# Antibody Fv designs against bear prostate and testis expressed protein 1

The site on prostate and testis expressed protein 1, from the bear family, posed a problem of mixed chemistry. Arginines lay among acidic residues, with hydrophobic side chains and loop backbone in between, so a charge suited to one spot risked repulsion at the next.

Target sequence: MTDIVQCRMCHIQFPGERCSRGRGICTAAEDEGCMTGRIFKKDGTLWLTFMGCLKNCANVDKIKWSVYWVKFRCCRGYDLCNEIL

Starting Fv: VH: EVQLQQSGPELVKPGASVKMSCKASGYTSTSSSIHWNKQSHGKSLEWIGYIVPSGDEIGYNHKFKGKATLTVDKSSSTAYMDVRTLTSEDSAVYYCGRDYRSSGLYWGQGTTLTVSS VL: DVLMTQTPLSLPVSLGDQASISCRSSQTYDDPYVKNEVEWYLQKPGQSPKLLIYKTSNRFSGVPDRFSGSGSGTDFTLKISRVEAEDLGVYYCFQRFRRQFTFGGGTKLEIK

Folding the sequences together gives this model.
Amino acid sequence: MTDIVQCRMCHIQFPGERCSRGRGICTAAEDEGCMTGRIFKKDGTLWLTFMGCLKNCANVDKIKWSVYWVKFRCCRGYDLCNEIL
Amino acid sequence: EVQLQQSGPELVKPGASVKMSCKASGYTSTSSSIHWNKQSHGKSLEWIGYIVPSGDEIGYNHKFKGKATLTVDKSSSTAYMDVRTLTSEDSAVYYCGRDYRSSGLYWGQGTTLTVSS
Amino acid sequence: DVLMTQTPLSLPVSLGDQASISCRSSQTYDDPYVKNEVEWYLQKPGQSPKLLIYKTSNRFSGVPDRFSGSGSGTDFTLKISRVEAEDLGVYYCFQRFRRQFTFGGGTKLEIK
Repeated sequence: MTDIVQCRMCHIQFPGERCSRGRGICTAAEDEGCMTGRIFKKDGTLWLTFMGCLKNCANVDKIKWSVYWVKFRCCRGYDLCNEIL
Repeated sequence: EVQLQQSGPELVKPGASVKMSCKASGYTSTSSSIHWNKQSHGKSLEWIGYIVPSGDEIGYNHKFKGKATLTVDKSSSTAYMDVRTLTSEDSAVYYCGRDYRSSGLYWGQGTTLTVSS
Repeated sequence: DVLMTQTPLSLPVSLGDQASISCRSSQTYDDPYVKNEVEWYLQKPGQSPKLLIYKTSNRFSGVPDRFSGSGSGTDFTLKISRVEAEDLGVYYCFQRFRRQFTFGGGTKLEIK
């Protein structure tokens, strides 16, 4: 039995704006979750948000990426749950 | 077949709390959410909330936020609902339901809660 | 809050009649990829609700083909082509709209 959920897809979304590139949906398989990722500048301000499906999705608070850091949040309880993460 | 077994009837006094259980047996999907629903005698169904099997994702109907608390014990495949500060308005049958493939709920047999002064 | 308005509240029929039950949602998605969907449940006296229709029009396994669901946007319908005695009970529609999961008020299908 396969359990699936539909997730929001957005490749690039800037603060306070609608998705600027890659708006759609993706289907998360049983081993995937809906993801919302946020990239922050060194001073803590939000640079951009991205959304999609991610295998073995797990909440992560701080991934360093050069002078930026990245935060992931995951859900799969209902379709498009990652829109409000 | 029935895959969900709910705890037995409860008779409690106003002001108390009750914790009822919903145990999955046999096949279990790690991604299927458990929903909880309330049905007062002679009335429609009300959705209370859901919890995913990991316990990390919970959603509540705003009417039940602060009133109901959902938890899960992963080792026993058992979901729990704690209802606090009971009044006669909380008397109802409470159903758990497993959300299969986000296509619909498979319901437990219900737990009857009677709050009696 | 999303409201699901279910009509009629009571539907008296003779066996063999066609029955039609309506649900209307107060909200719909404004999205080219996502649409409103409903489920339909039947609750017989003394029993838990049982799934009949999911994603608006798909019959659940073991549900007779006299049950059919339809609708889109905010308006959804359950039809029973020839009512049988085992179809009597209370029918509920159920909508998933983002994080709001809402039952209709119910329709009691009963013999005239």

All structures and effects reported here came from computer prediction, not measurement. Binder residues are marked HC (heavy chain) or LC (light chain) and numbered sequentially along each chain; unmarked residues belong to the target. Each design was built on the running best and compared with it.

Design 1. Tyrosine went in place of HC Val52, which had grazed Gly77, and arginine in place of HC Asp99, which had grazed Asp3. The predicted hold on the target became far looser, and no reliable pose emerged. Both new side chains were larger and may have crowded the interface, but their effects could not be separated.

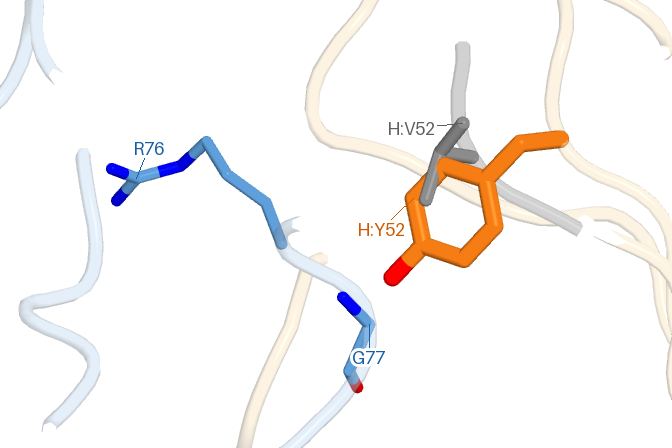
Tyrosine in place of HC Val52 near Arg76 and Gly77, with the old side chain gray, the new one orange and target residues blue. These views use one predicted model apiece and draw its polar contacts as dashes; the text counts only contacts that most of the models share.

Design 2. This design had serine in place of HC Thr30, which made no lasting contact, and aspartate in place of LC Tyr33, which lay against Gly24 and Ile25. Predicted binding increased, and it became the running best. LC Asp33 formed a salt bridge with Arg8 while still touching Ile25. HC Ser30 stayed out of contact, and HC Ser29 lost its hydrogen bond to Glu30. The new charge pair was the likeliest source of the gain, though it was not tested alone.

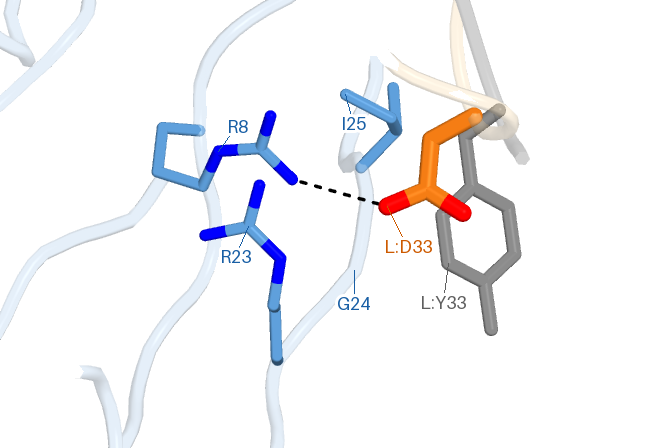
Aspartate in place of LC Tyr33, with Arg8, Arg23, Gly24 and Ile25.

Design 3. Histidine in place of HC Tyr50 was combined with asparagine in place of LC Arg98. The tyrosine had rested on Gly77 and Tyr78, and the arginine had formed a salt bridge with Glu83. The pair hurt predicted binding badly, leaving no dependable pose. A smaller ring, a missing positive charge or both could have been responsible.

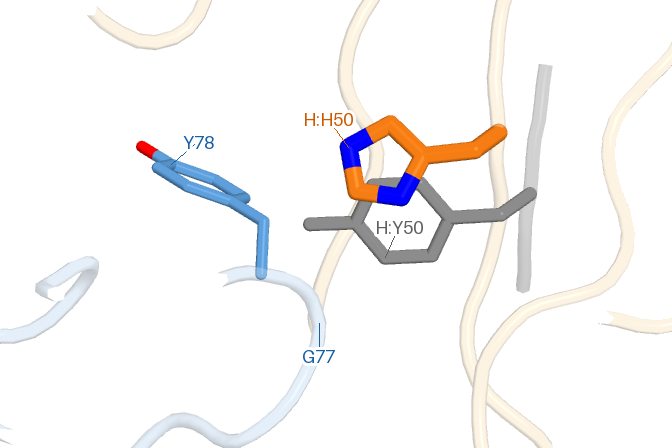
Histidine in place of HC Tyr50, with Gly77 and Tyr78.

Design 4. Valine went in place of HC Tyr100 and phenylalanine in place of HC Tyr106, both of which had touched Met1. Leucine went in place of LC Val34, which contacted Leu80, and histidine in place of LC Arg99, which contacted Tyr78. In prediction, the design roughly matched the running best and was not kept. Three positions retained their partners, while HC Phe106 lost Met1. LC Arg98 gained contact with Tyr78 but approached the like-charged Arg8, and HC Ser31 lost a backbone hydrogen bond to Arg76. These packing positions seemed tolerant, although gains and losses may have cancelled.

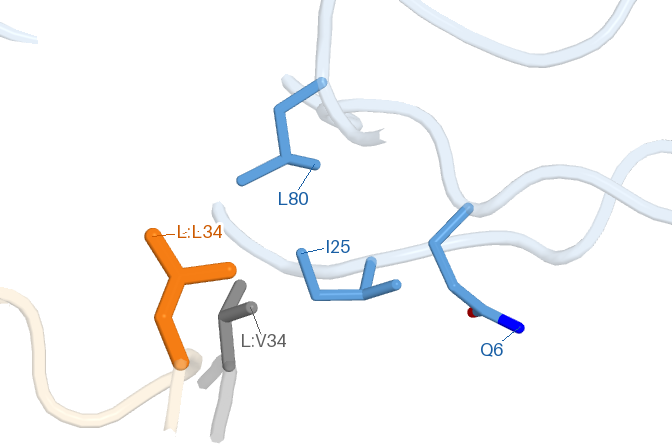
Leucine in place of LC Val34, with Gln6, Ile25 and Leu80.

Design 5. The only substitution was aspartate in place of HC Glu57, which had lain against Cys75 and hydrogen-bonded to the backbone of Arg76 and Gly77. The modelled grip was far looser, with no trustworthy pose. Aspartate kept the charge but was one methylene shorter, so its carboxylate probably could not reach the same backbone groups.

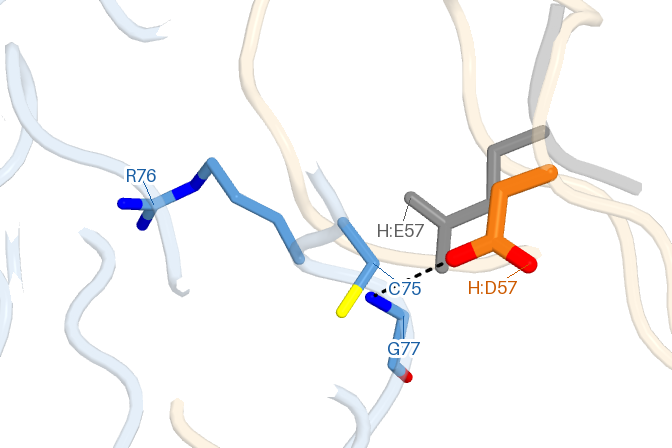
Aspartate in place of HC Glu57, with Cys75, Arg76 and Gly77.

Design 6. Glycine in place of LC Asp31 came with serine in place of LC Phe101. The aspartate had formed salt bridges with Arg8 and Arg23, despite the nearby Glu83, and the phenylalanine had leaned on Tyr78. Predicted binding decreased sharply, and the complex could not be placed with confidence. The design gave up both a charged anchor and an aromatic contact, and either loss might have sufficed.

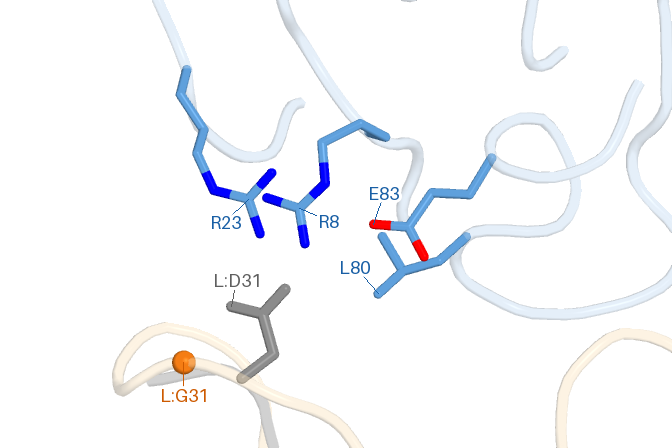
Glycine in place of LC Asp31, with Arg8, Arg23, Leu80 and Glu83.

Design 7. Tyrosine went in place of HC Ser32, whose backbone had hydrogen-bonded to Asp3, and asparagine again in place of LC Arg98, the partner of Glu83. Together they hurt computed binding and gave no reliable pose. The substitution shared with design 3 cast suspicion on the loss of the Glu83 salt bridge, though the bulky tyrosine may also have interfered.

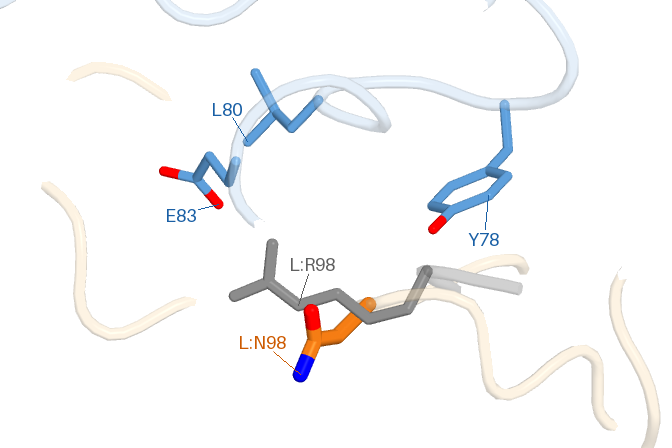
Asparagine in place of LC Arg98, with Tyr78, Leu80 and Glu83.

Design 8. This design carried phenylalanine in place of HC Asp56, lysine in place of HC Glu57, leucine in place of HC Arg101 and asparagine in place of HC Ser103. HC Asp56 had no regular partner, HC Glu57 held the Cys75 to Gly77 stretch, HC Arg101 touched Ile4 and the like-charged Arg76, and HC Ser103 touched Met1. The design was predicted to underperform the running best by a wide margin, and its pose was uncertain. Lysine could not accept hydrogen bonds as glutamate had, a plausible cause among four simultaneous changes.

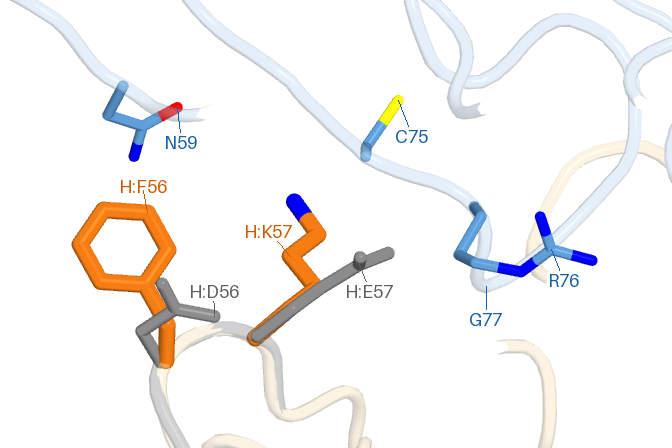
Lysine in place of HC Glu57 and phenylalanine in place of HC Asp56, overlaid on the earlier pose with Asn59, Cys75, Arg76 and Gly77.

Design 9. Glutamate went in place of HC Tyr50, asparagine in place of HC Asp56, glutamine in place of HC Glu57 and isoleucine in place of LC Val34. The old residues had met, respectively, Gly77 and Tyr78, no steady partner, Cys75 through Gly77, and Leu80. The predicted hold was much looser, without a credible pose. Glutamine preserved length but not charge, which may have mattered, although losing the tyrosine ring was an equally reasonable explanation.

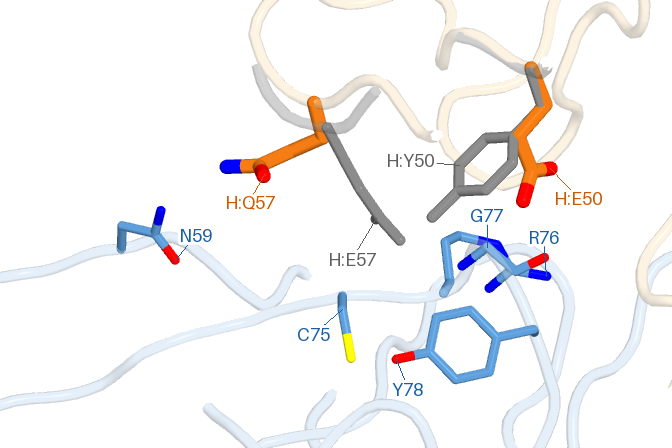
Glutamine in place of HC Glu57 and glutamate in place of HC Tyr50, overlaid on the earlier pose with Asn59, Cys75, Arg76, Gly77 and Tyr78.

Design 10. Alanine went in place of HC Asp99, which had only brushed Asp3. Predicted binding was essentially unchanged, and the running best stayed. The pose shifted: HC Ala99 lightly touched Met1, Thr2 and Asp3, while HC His35, HC Leu105 and LC Glu39 all met Met1. The smaller side chain apparently made room for the start of the target chain, without net benefit.

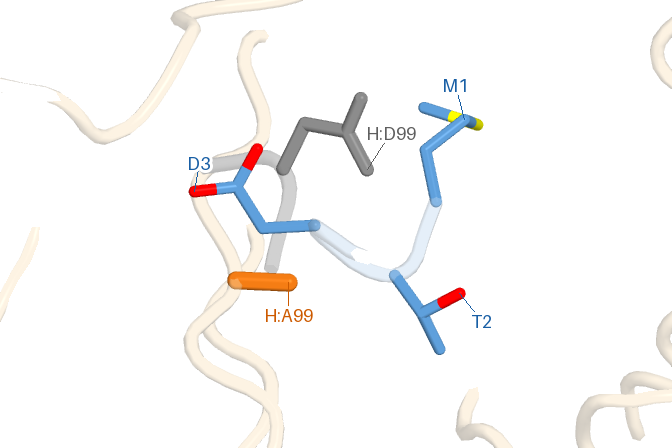
Alanine in place of HC Asp99, with the old binder overlaid on the new pose beside Met1, Thr2 and Asp3.

Design 11. The substitution was tryptophan in place of LC Tyr29, which had no consistent contact with the target. It helped predicted binding, and the design became the running best. LC Trp29 settled against Leu80, suggesting that the larger ring system reached hydrophobic surface that tyrosine had missed.

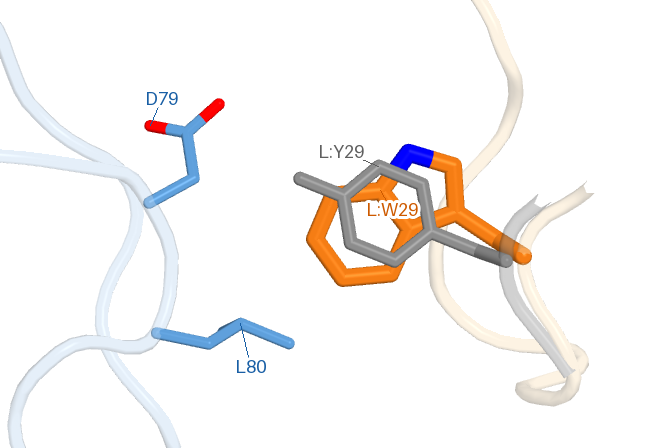
Tryptophan in place of LC Tyr29, with Asp79 and Leu80.

Design 12. Serine went in place of LC Arg99, which had rested against Tyr78. The design matched the running best in computed binding and was not adopted. LC Ser99 still touched Tyr78, so this contact appeared to need neither length nor positive charge.

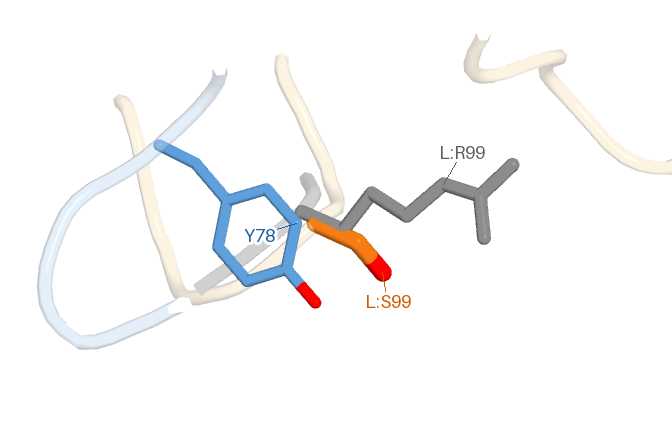
Serine in place of LC Arg99, with Tyr78.

Design 13. Threonine in place of HC Ser30, which had no stable contact, restored the starting residue. The predicted hold was neither tighter nor looser, so serine stayed. The threonine also found no partner, which supported LC Asp33 as the source of the gain in design 2.

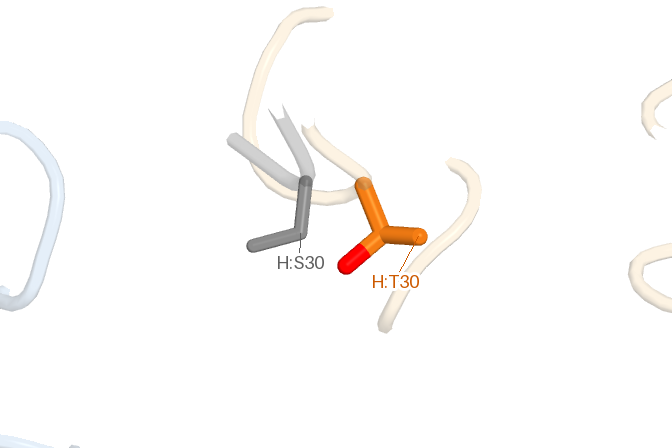
Threonine in place of HC Ser30, with no target residue near enough to draw.

Design 14. Glutamate went in place of HC Tyr27, threonine in place of HC Ser31, methionine in place of HC Tyr106 and phenylalanine in place of LC Arg99. HC Tyr27 had no steady contact, HC Ser31 had touched and hydrogen-bonded to Glu30 and Arg76, HC Tyr106 had met Met1, and LC Arg99 had met Tyr78. Predicted binding fell steeply. HC Thr31 bonded to Asp3 instead and merely touched Arg76, while LC Phe99 moved to Ile84. HC Glu27 and HC Met106 had no partners, HC Ser32 lost Asp3, and HC Ser102 lost Ile4. The damage seemed spread over several loops and could not be assigned to one substitution.

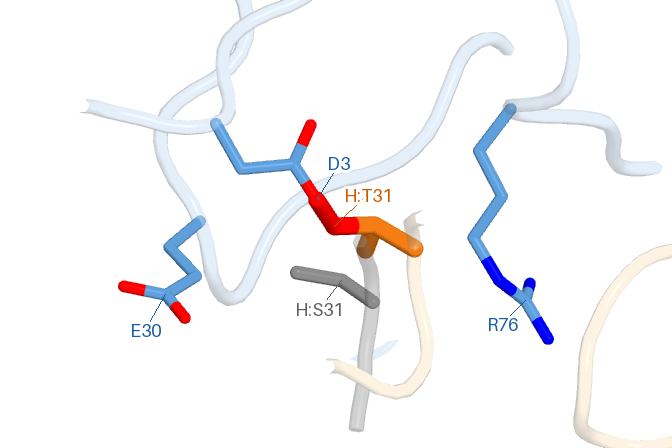
Threonine in place of HC Ser31, with Asp3, Glu30 and Arg76.

Design 15. This design had alanine in place of HC Asp99, asparagine in place of HC Ser102, aspartate in place of HC Leu105 and serine in place of LC Arg99. HC Asp99 had skimmed Asp3, HC Ser102 had bonded to the Thr2 backbone and touched Ile4, HC Leu105 had no lasting contact, and LC Arg99 had touched Tyr78. The set helped predicted binding, and all four were carried forward.

In a shifted pose, HC Ala99 lay against Thr2 and Asp3, HC Asn102 grazed Ile4, HC Asp105 grazed Met1, and LC Ser99 kept Tyr78. Met1 left HC Tyr100 and HC Tyr106 for HC His35, LC Glu39 bonded to Thr2, and HC Ser31 lost its packing against Arg76. Since the alanine and serine had each been neutral alone, the gain probably required the other substitutions or the combination, perhaps by reseating the target's first residues.

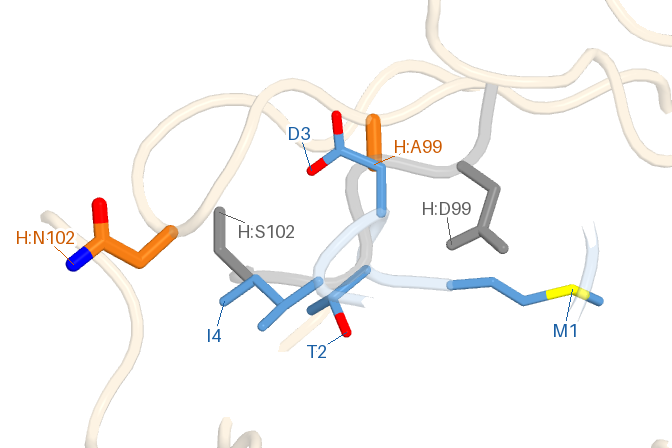
Asparagine in place of HC Ser102 and alanine in place of HC Asp99, with the old binder overlaid on the new pose beside Met1, Thr2, Asp3 and Ile4.

Design 16. Asparagine went in place of HC Val52, by then just touching Arg76, and glycine in place of LC Ser99, which lay against Tyr78. The design was predicted to underperform the running best and was dropped. HC Asn52 made no steady contact, and LC Gly99 hardly reached Tyr78. LC Val34 gained Leu80, but HC Ser31 lost its bond to the Glu30 backbone. Thinner packing at either substituted position may have explained the decline.

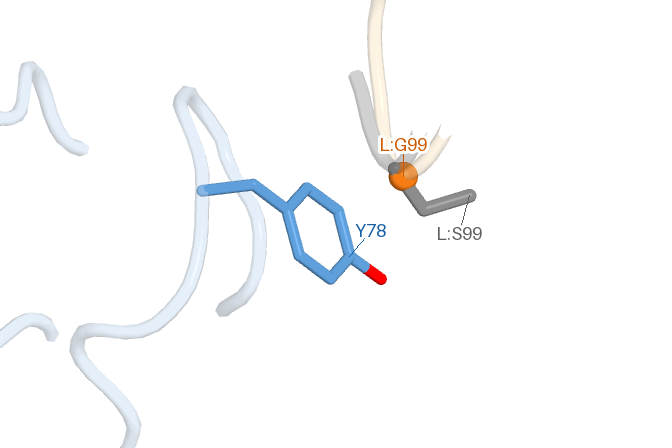
Glycine in place of LC Ser99, with Tyr78.

Design 15 was the best overall. It differed from the start at HC Ser30, HC Ala99, HC Asn102, HC Asp105, LC Trp29, LC Asp33 and LC Ser99. Its predicted binding was far better than the starting design's, though its interface was modelled with only moderate confidence.

Final Fv: VH: EVQLQQSGPELVKPGASVKMSCKASGYTSSSSSIHWNKQSHGKSLEWIGYIVPSGDEIGYNHKFKGKATLTVDKSSSTAYMDVRTLTSEDSAVYYCGRAYRNSGDYWGQGTTLTVSS VL: DVLMTQTPLSLPVSLGDQASISCRSSQTWDDPDVKNEVEWYLQKPGQSPKLLIYKTSNRFSGVPDRFSGSGSGTDFTLKISRVEAEDLGVYYCFQRFRSQFTFGGGTKLEIK

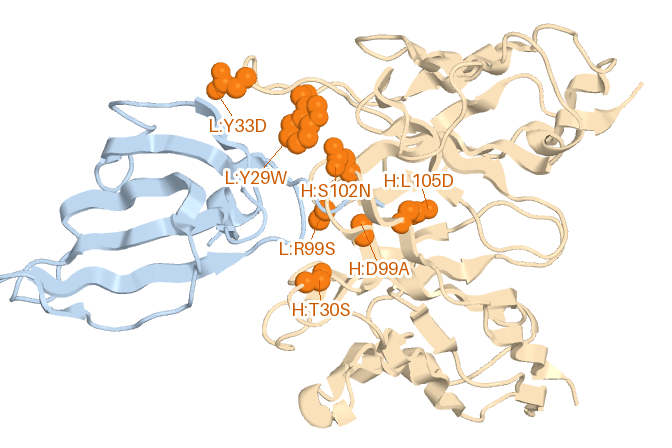
The final complex, with the target pale blue, the binder pale orange and side chains that differ from the start as orange spheres.

The predictions favored glutamate at HC 57, long enough to reach the Arg76 and Gly77 backbone, and tryptophan at LC 29 against Leu80. They also favored aspartate at LC 33, facing Arg8. Combined substitutions argued less directly for aspartate at LC 31 beside Arg8 and Arg23, arginine at LC 98 for Glu83, aromatic rings at HC 50 and LC 101 against Tyr78, and serine at HC 31 for Glu30. In the best model, a small residue at HC 99 accompanied Met1 nestling among HC His35, HC Trp47, LC Phe94 and LC Phe103, while LC Glu39 and LC Arg96 bonded to Thr2.

HC 30 accepted serine or threonine, and LC 99 accepted arginine, histidine or serine. The clearest thing to avoid was shortening HC Glu57. Designs that removed the charged anchors or the rings around Tyr78, replaced HC Val52, or added bulk at HC 32 or HC 99 also fared poorly in prediction, though none of those changes was tested alone.